# Mutating an antibody Fv against a Nostoc tetratricopeptide repeat protein

The target was a tetratricopeptide repeat protein from an unclassified Nostoc.

Target sequence: MSYYRSGIASNPDNIQLYHQALTIKPDDEQIHLQLGNALVRQNRFDDAIATYQTALQFHPENFEIHLELAKTLEEWH

Starting Fv, numbered sequentially along each chain: VH: QVQLQQSGGGSVKPGGSLKLSCSASGFDVDDYSMSWVRQTPEKRLEWVASMYILGNTNYPDTVKGRFTISRDTVKNIVYLQMSSLRSEDTAMYYCVRADYGDSYWGQGTTVTVSS VL: DVLLTQTPLSLPVSLGEQASISCRSSQSPRGLLGIFRLEWYLQKPGQSPKLLIYKVSKRASGVPDRFSGSGSGTDFTLKISRVEAEDLGIYYCFQRGIPPWTFGGGTKLEIK

Co-folded model of the target and the binder:
Amino acid sequence: MSYYRSGIASNPDNIQLYHQALTIKPDDEQIHLQLGNALVRQNRFDDAIATYQTALQFHPENFEIHLELAKTLEEWH
Amino acid sequence: QVQLQQSGGGSVKPGGSLKLSCSASGFDVDDYSMSWVRQTPEKRLEWVASMYILGNTNYPDTVKGRFTISRDTVKNIVYLQMSSLRSEDTAMYYCVRADYGDSYWGQGTTVTVSS
Amino acid sequence: DVLLTQTPLSLPVSLGEQASISCRSSQSPRGLLGIFRLEWYLQKPGQSPKLLIYKVSKRASGVPDRFSGSGSGTDFTLKISRVEAEDLGIYYCFQRGIPPWTFGGGTKLEIK
């Protein structure tokens, strides 16, 4: 797991690294957050929103995920 | 260069099944949302399936339970499995990668459902 | 479901004329939390649909500046300032703000 976190830190826009990390730990909230944030940086708002929403299925009470979803929707405007 | 090459259409009787294929090049199919849109003989366009990058799916009620979008990330192919086909499913089916400001459509694959 | 009603259904024009196509939605196509997702597509004969306008008024890459989109609330318009032969085909508005994502019924632009 730490190998994938280090790879993501070095290449934060490479979506395949997030897929690899989520194969290992499918409910990792930080990987979902980082993926959503990477998609926002790429102006891929449909996928970013869907990513945060998938994370909320695993972590429905996670305030940070709700906050990033809300910020993404505000930035879109 | 992004390209979407479709295959797998044809004619079936009502109640039959077909599986459509969409071979992608120039990108990985799990790096983008992929969708299927159909065009009826009357030229109406209808969205029928989407798969987001993490694999969750969405369908309109008209096809929910009968159509399944899936992907093979090794072959880089998106599929539409269609079951319990009806005459109103007769259409040209398009594979689509679309997000903000971008739209890539396959060439279309004809599906005909008739007795 | 968001119903998109396009008018006119058929629009005969002379080359060089201005054309205007209306799309009215049954409710604002702003998604949850106000995301505004209204697009215009052109399908030329024998081709797949191609994106012209996104986010109500933004031209997609390679789209000539004679195409412009406008609108707010539930009323949206596509304008072509000078129609050329390559502009002929069927125009569709599309909303992807509120699932299920829906298309208008189409407007056929044709020579008078």

All structures and changes in binding were predicted by computer, and none was measured in an experiment.

## VH L54F

VH Leu54, in CDR-H2, lay against the target's helical residues Leu22, Leu35, Thr51 and Thr54. With phenylalanine there, the mutant came out behind the starting design in the prediction. The ring kept only Thr51, suggesting that it fitted this hydrophobic patch less well than a branched aliphatic side chain. The starting design remained the template, the best design so far and the basis for the next mutant.

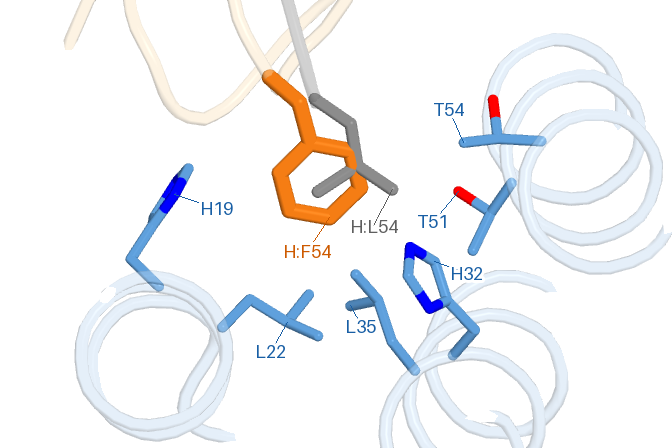
VH L54F, with the old side chain in gray, the new one in orange, and target Leu22, Leu35, Thr51 and Thr54 in blue. In every panel, a dashed line is a polar contact in that particular model; the description keeps to bonds found in a majority of the models.

## VH I53D / VL I35Q

VH Ile53 in CDR-H2 touched target Leu39 and Asp47, while VL Ile35 in CDR-L1 touched target Leu73 and Trp76. The prediction put this mutant far behind the template and could not place it reliably on the target. Lost hydrophobic packing and a new carboxylate near Asp47 were plausible causes, but neither mutation was tested alone.

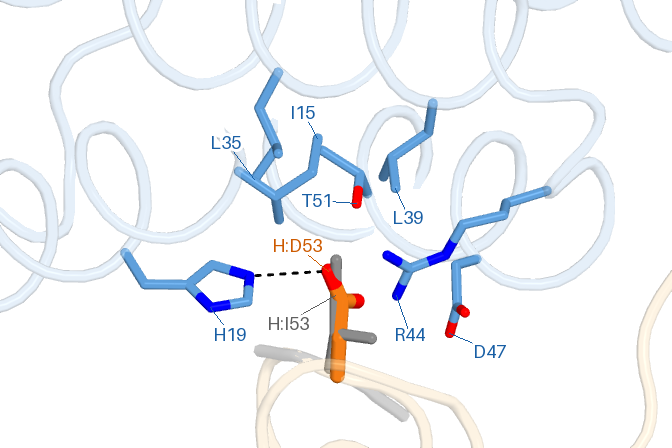
VH I53D, shown with target Leu35, Leu39, Arg44 and Asp47.

## VH D31E/N56Q

VH Asp31 in CDR-H1 touched target Ile15, hydrogen-bonded to Gln16 and had a backbone hydrogen bond with Arg44. VH Asn56 in CDR-H2 hydrogen-bonded to target Thr54. Lengthening each by a methylene gave a mutant that came out ahead in the prediction and became the template.

Both residues kept their partners, and VH Gln56 also packed against target Thr54, which VH Leu54 no longer touched. The extra reach may have let the same polar groups sit more comfortably, although the gain could not be assigned to either mutation.

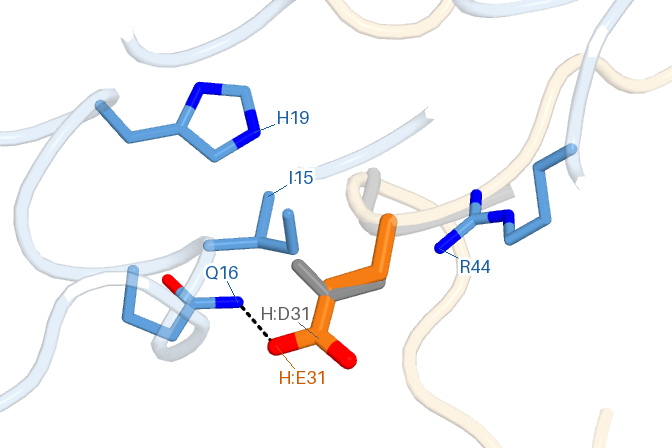
VH D31E, shown with target Ile15, Gln16, His19 and Arg44.

## VL L33F

VL Leu33 in CDR-L1 rested on target Leu73. The phenylalanine mutant came out about level in the prediction and was not kept. Its ring met the same leucine, so one hydrophobic contact had apparently replaced another of similar worth.

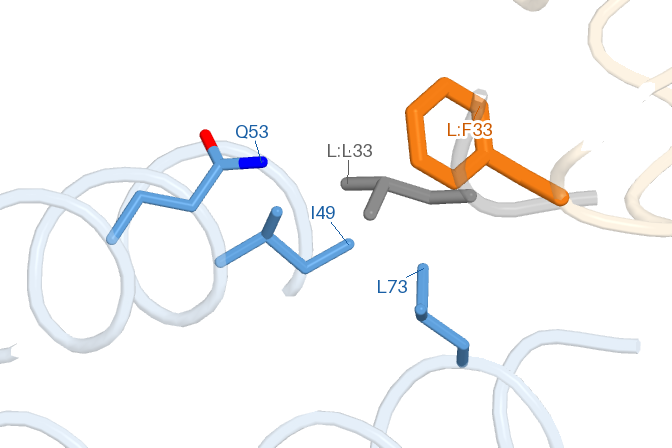
VL L33F, shown with target Ile49, Gln53 and Leu73.

## VH L54I/Y100F / VL L33F

In the template, VH Leu54 touched target Leu22 and Leu35, and VL Leu33 touched target Leu73. VH Tyr100 in CDR-H3 lay against target Phe45 and hydrogen-bonded to Glu75. This combination fell behind in the prediction.

VH Ile54 instead met target Ala50, Thr51 and Thr54, while VL Phe33 stayed on Leu73. VH Phe100 lost the Glu75 bond and packed against target Asn43 and Arg44. Since VL L33F alone had changed little, the VH mutations were the likelier cause, perhaps through the missing tyrosine hydroxyl.

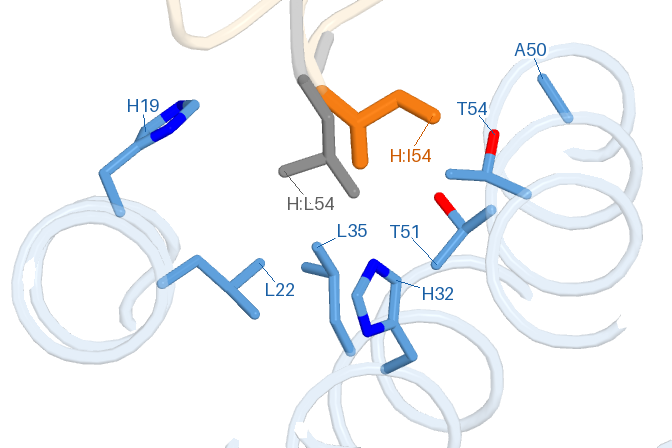
VH L54I, shown with target Leu22, Leu35, Ala50, Thr51 and Thr54.

## VH Y32A/S33K / VL K55V

In CDR-H1, VH Tyr32 leaned on target Arg44, and VH Ser33 hydrogen-bonded to target Asp47. VL Lys55 in CDR-L2 formed a salt bridge with target Glu75. In the prediction, the mutant came out far behind.

VH Lys33 gained a salt bridge to target Asp46 but kept only the backbone bond to Asp47. VH Ala32 merely grazed the target, and VL Val55 made no lasting contact. The new charge pair apparently could not make up for the interactions given away.

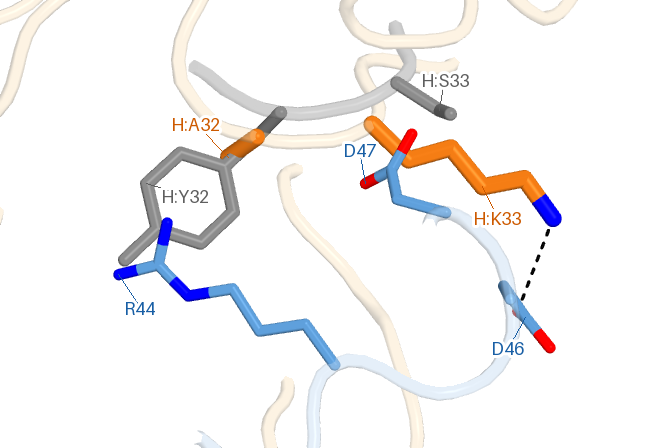
VH Y32A/S33K, shown with target Arg44, Asp46 and Asp47.

## VH L54S

Serine replaced VH Leu54, which had rested against target Leu22 and Leu35. This single mutation left the design far behind in the prediction, with no dependable binding orientation. A small polar side chain probably could not cover the target's leucines, which pointed to VH position 54 as a hydrophobic anchor.

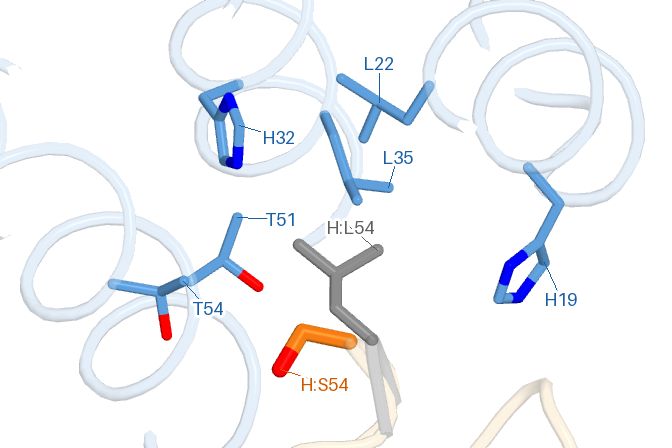
VH L54S laid onto the template's pose, with target Leu22, Leu35, Thr51 and Thr54.

## VH L54I / VL L33V

Here beta-branched residues replaced VH Leu54, on target Leu22 and Leu35, and VL Leu33, on target Leu73. The prediction had the mutant roughly even with the template, which was retained.

VH Ile54 touched target His32, Ala50, Thr51 and Thr54, and VL Val33 touched target Phe45. An aliphatic residue of leucine's size could seemingly find alternative packing at VH position 54. This made VH Y100F a stronger suspect in the earlier combination, without proving it responsible.

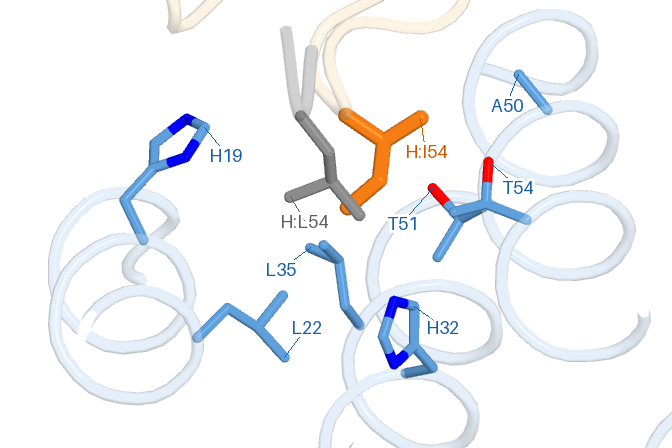
VH L54I, shown with target His32, Ala50, Thr51 and Thr54.

## VH S33E

VH Ser33 held target Asp47 through side-chain and backbone hydrogen bonds. With glutamate in its place, the mutant came out far behind in the prediction. The backbone bond survived, but the new carboxylate sat close to target Asp46 and Asp47. Charge repulsion, added to the loss of the serine hydroxyl, was the likely cause.

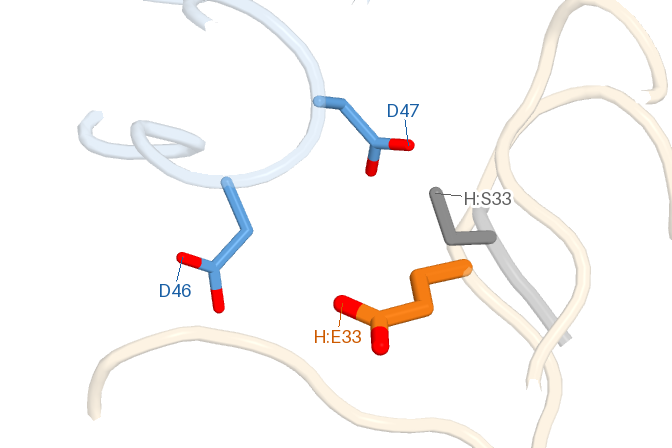
VH S33E, shown with target Asp46 and Asp47.

## VH Y32L

The ring of VH Tyr32 lay against target Arg44. Exchanging it for leucine put the mutant behind in the prediction. Leucine still reached Arg44, but its neighbours suffered: VH Glu31 lost its packing on target Ile15 and its bond to Gln16, and VH Ser33 lost its side-chain bond to target Asp47. The tyrosine may therefore have helped position CDR-H1 as a whole.

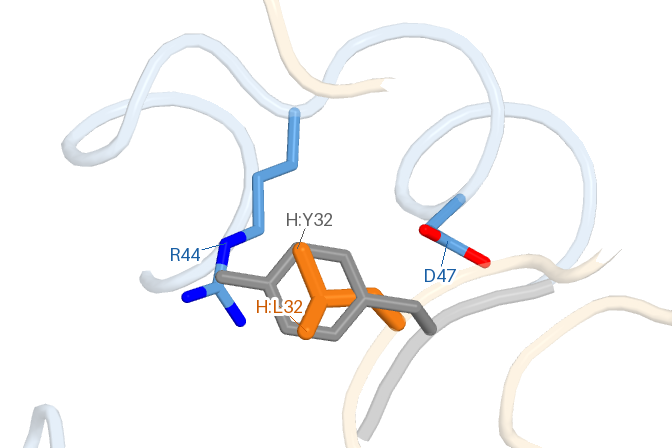
VH Y32L, shown with target Arg44 and Asp47.

## VH D28P

VH Asp28 in CDR-H1 only brushed target Gln16. The proline mutant came out ahead in the prediction and was adopted as the template. Proline touched Gln16 just as lightly, while elsewhere VH Tyr100 picked up a contact with target Trp76. The local contacts did not explain the gain, though proline may have stiffened the loop in a useful shape.

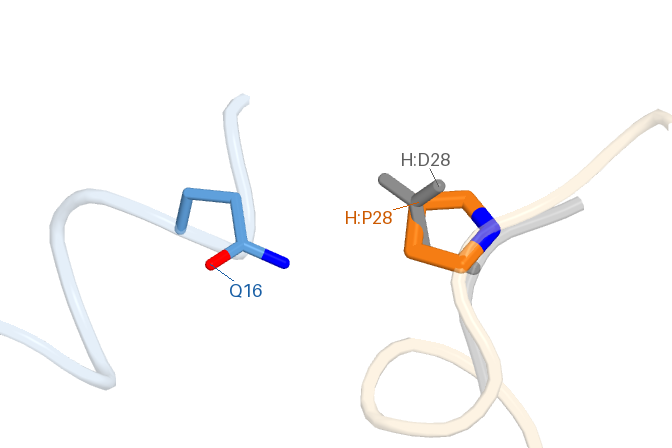
VH D28P, shown with target Gln16.

## VL P29Y/I35P/P100T

VL Ile35 packed against target Ile49, Leu73 and Trp76, whereas VL Pro29 in CDR-L1 and VL Pro100 in CDR-L3 had no consistent target partner. The prediction placed this mutant ahead, and all three mutations entered the template.

The new side chains did little directly: VL Tyr29 grazed target His77, and the others made no stable contact. However, the Fv shifted on the target. VL Arg30 and Gly31 formed backbone-to-backbone hydrogen bonds with target His77, and VH Asp99 gave up its contacts with target Arg44 and Asp46, including a close approach of like charges. Relocating a proline may have reshaped CDR-L1 to suit the target's C-terminus, but no mutation was isolated.

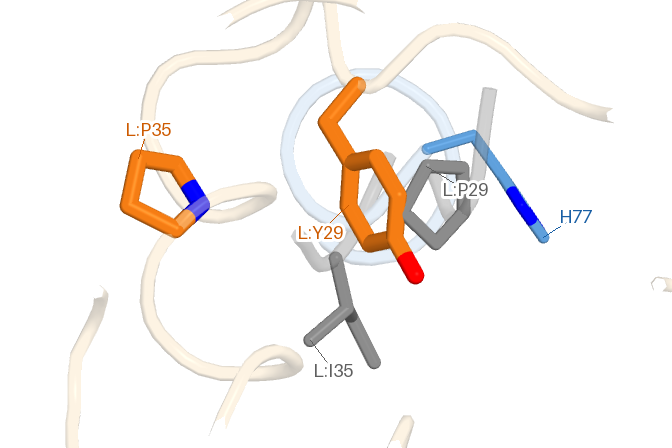
VL P29Y/I35P with target His77, the old binder laid onto the new pose.

## VL L33W/F36V

In the new pose, VL Leu33 packed against target Phe45, Glu75 and Trp76 and shared a backbone hydrogen bond with Glu75. Nearby, VL Phe36 touched target Asn43, Phe45 and Trp76. The mutant came out behind in the prediction.

VL Trp33 only skimmed target Leu73, VL Val36 lost regular contact, and backbone bonds from CDR-L1 to target Glu75 and His77 disappeared. The original pair had probably braced the loop in a way that this larger and smaller pair could not.

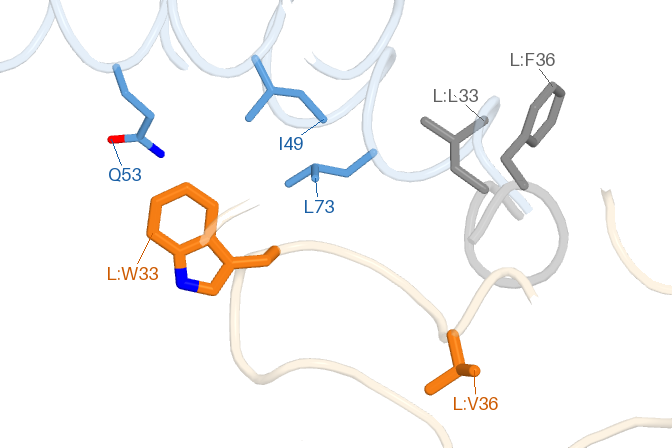
VL L33W/F36V with target Ile49, Gln53 and Leu73, the old binder laid onto the new pose.

## VH G101S / VL R37P

VH Gly101 in CDR-H3 had no persistent target contact. VL Arg37 in CDR-L1 touched target Trp76 and hydrogen-bonded to His77. Mutant and template came out about even in the prediction, so the template stood.

VH Ser101 found no partner, and VL Pro37 packed against target Trp76 and His77. CDR-L1 lost backbone bonds to target Glu75 and His77, while VL Leu32 gained packing on target Leu73 and Glu74. These changes may have cancelled out.

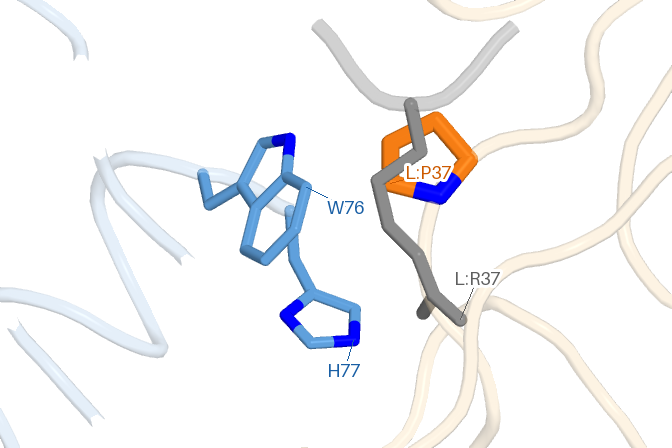
VL R37P, shown with target Trp76 and His77.

## VL S28N

VL Ser28 in CDR-L1 made only glancing contact with target His77. Asparagine left the design about level in the prediction and was not carried forward. Its contact was equally faint, so this position probably lay too far out for the exchange to matter.

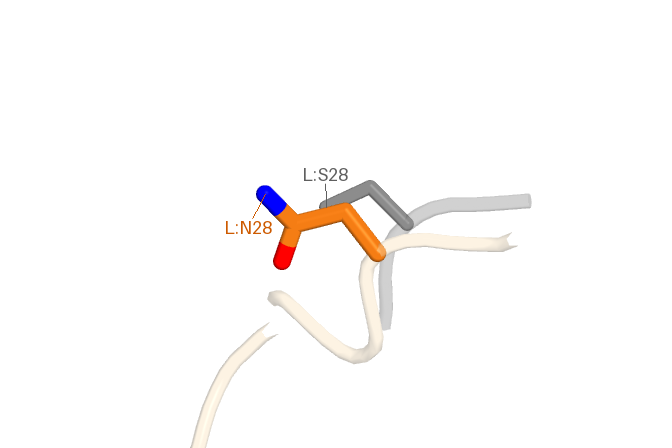
VL S28N, with no target residue near enough to be drawn.

## VH D30A / VL L33T

VH Asp30 in CDR-H1 hydrogen-bonded to target Gln16 and met His19 through packing and a backbone bond. VL Leu33 sat against target Phe45, Glu75 and Trp76. Changing both sent the mutant far behind in the prediction.

The pose moved, VH Ala30 scarcely reached His19, and VL Thr33 had no lasting partner. VH Glu31 also let go of target Gln16. Weakening separate parts of the interface at once was the likely cause, though each mutation's share remained unknown.

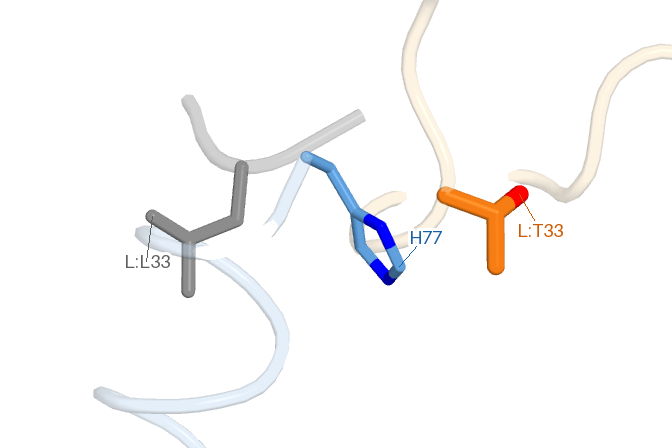
VL L33T with target His77, the old binder laid onto the new pose.

## The final design: VH D28P/D31E/N56Q / VL P29Y/I35P/P100T

The last template was the best design overall. It came out far ahead of the starting Fv in the prediction, with a confidently modelled interface.

Final sequences: VH: QVQLQQSGGGSVKPGGSLKLSCSASGFPVDEYSMSWVRQTPEKRLEWVASMYILGQTNYPDTVKGRFTISRDTVKNIVYLQMSSLRSEDTAMYYCVRADYGDSYWGQGTTVTVSS VL: DVLLTQTPLSLPVSLGEQASISCRSSQSYRGLLGPFRLEWYLQKPGQSPKLLIYKVSKRASGVPDRFSGSGSGTDFTLKISRVEAEDLGIYYCFQRGIPTWTFGGGTKLEIK

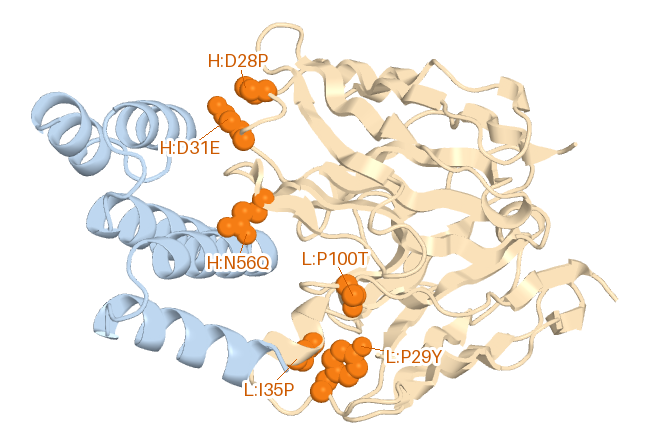
The whole final complex, with the target pale blue, the binder pale orange and the side chains that differ from the start as orange spheres.

## What the target wanted from a binder

In CDR-H2, the predictions favored aliphatic side chains against the target's helices: VH Ile53 on target Leu39, and VH Leu54 on target Leu22 and Leu35. At position 54, isoleucine was tolerated in one combination, whereas phenylalanine fell behind and serine far behind.

In CDR-H1, they favored hydrogen-bonding partners for target Gln16 at VH positions 30 and 31, tyrosine at 32 against target Arg44, and a small hydrogen-bond donor at 33 for target Asp47. VH Pro28 improved predicted binding, as did VH Glu31 and Gln56 together.

In VL, the favored CDR-L1 paired its backbone with target Glu75 and His77, while the hydrophobic VL Leu33 and Phe36 covered target Phe45 and Trp76. This arrangement came with mutations whose own side chains hardly met the target, so loop shape appeared to matter as well.

The predictions argued against adding acidic side chains near target Asp46 and Asp47, making hydrophobic anchors polar, and resizing VL Leu33 and Phe36 together once that loop had settled against the target.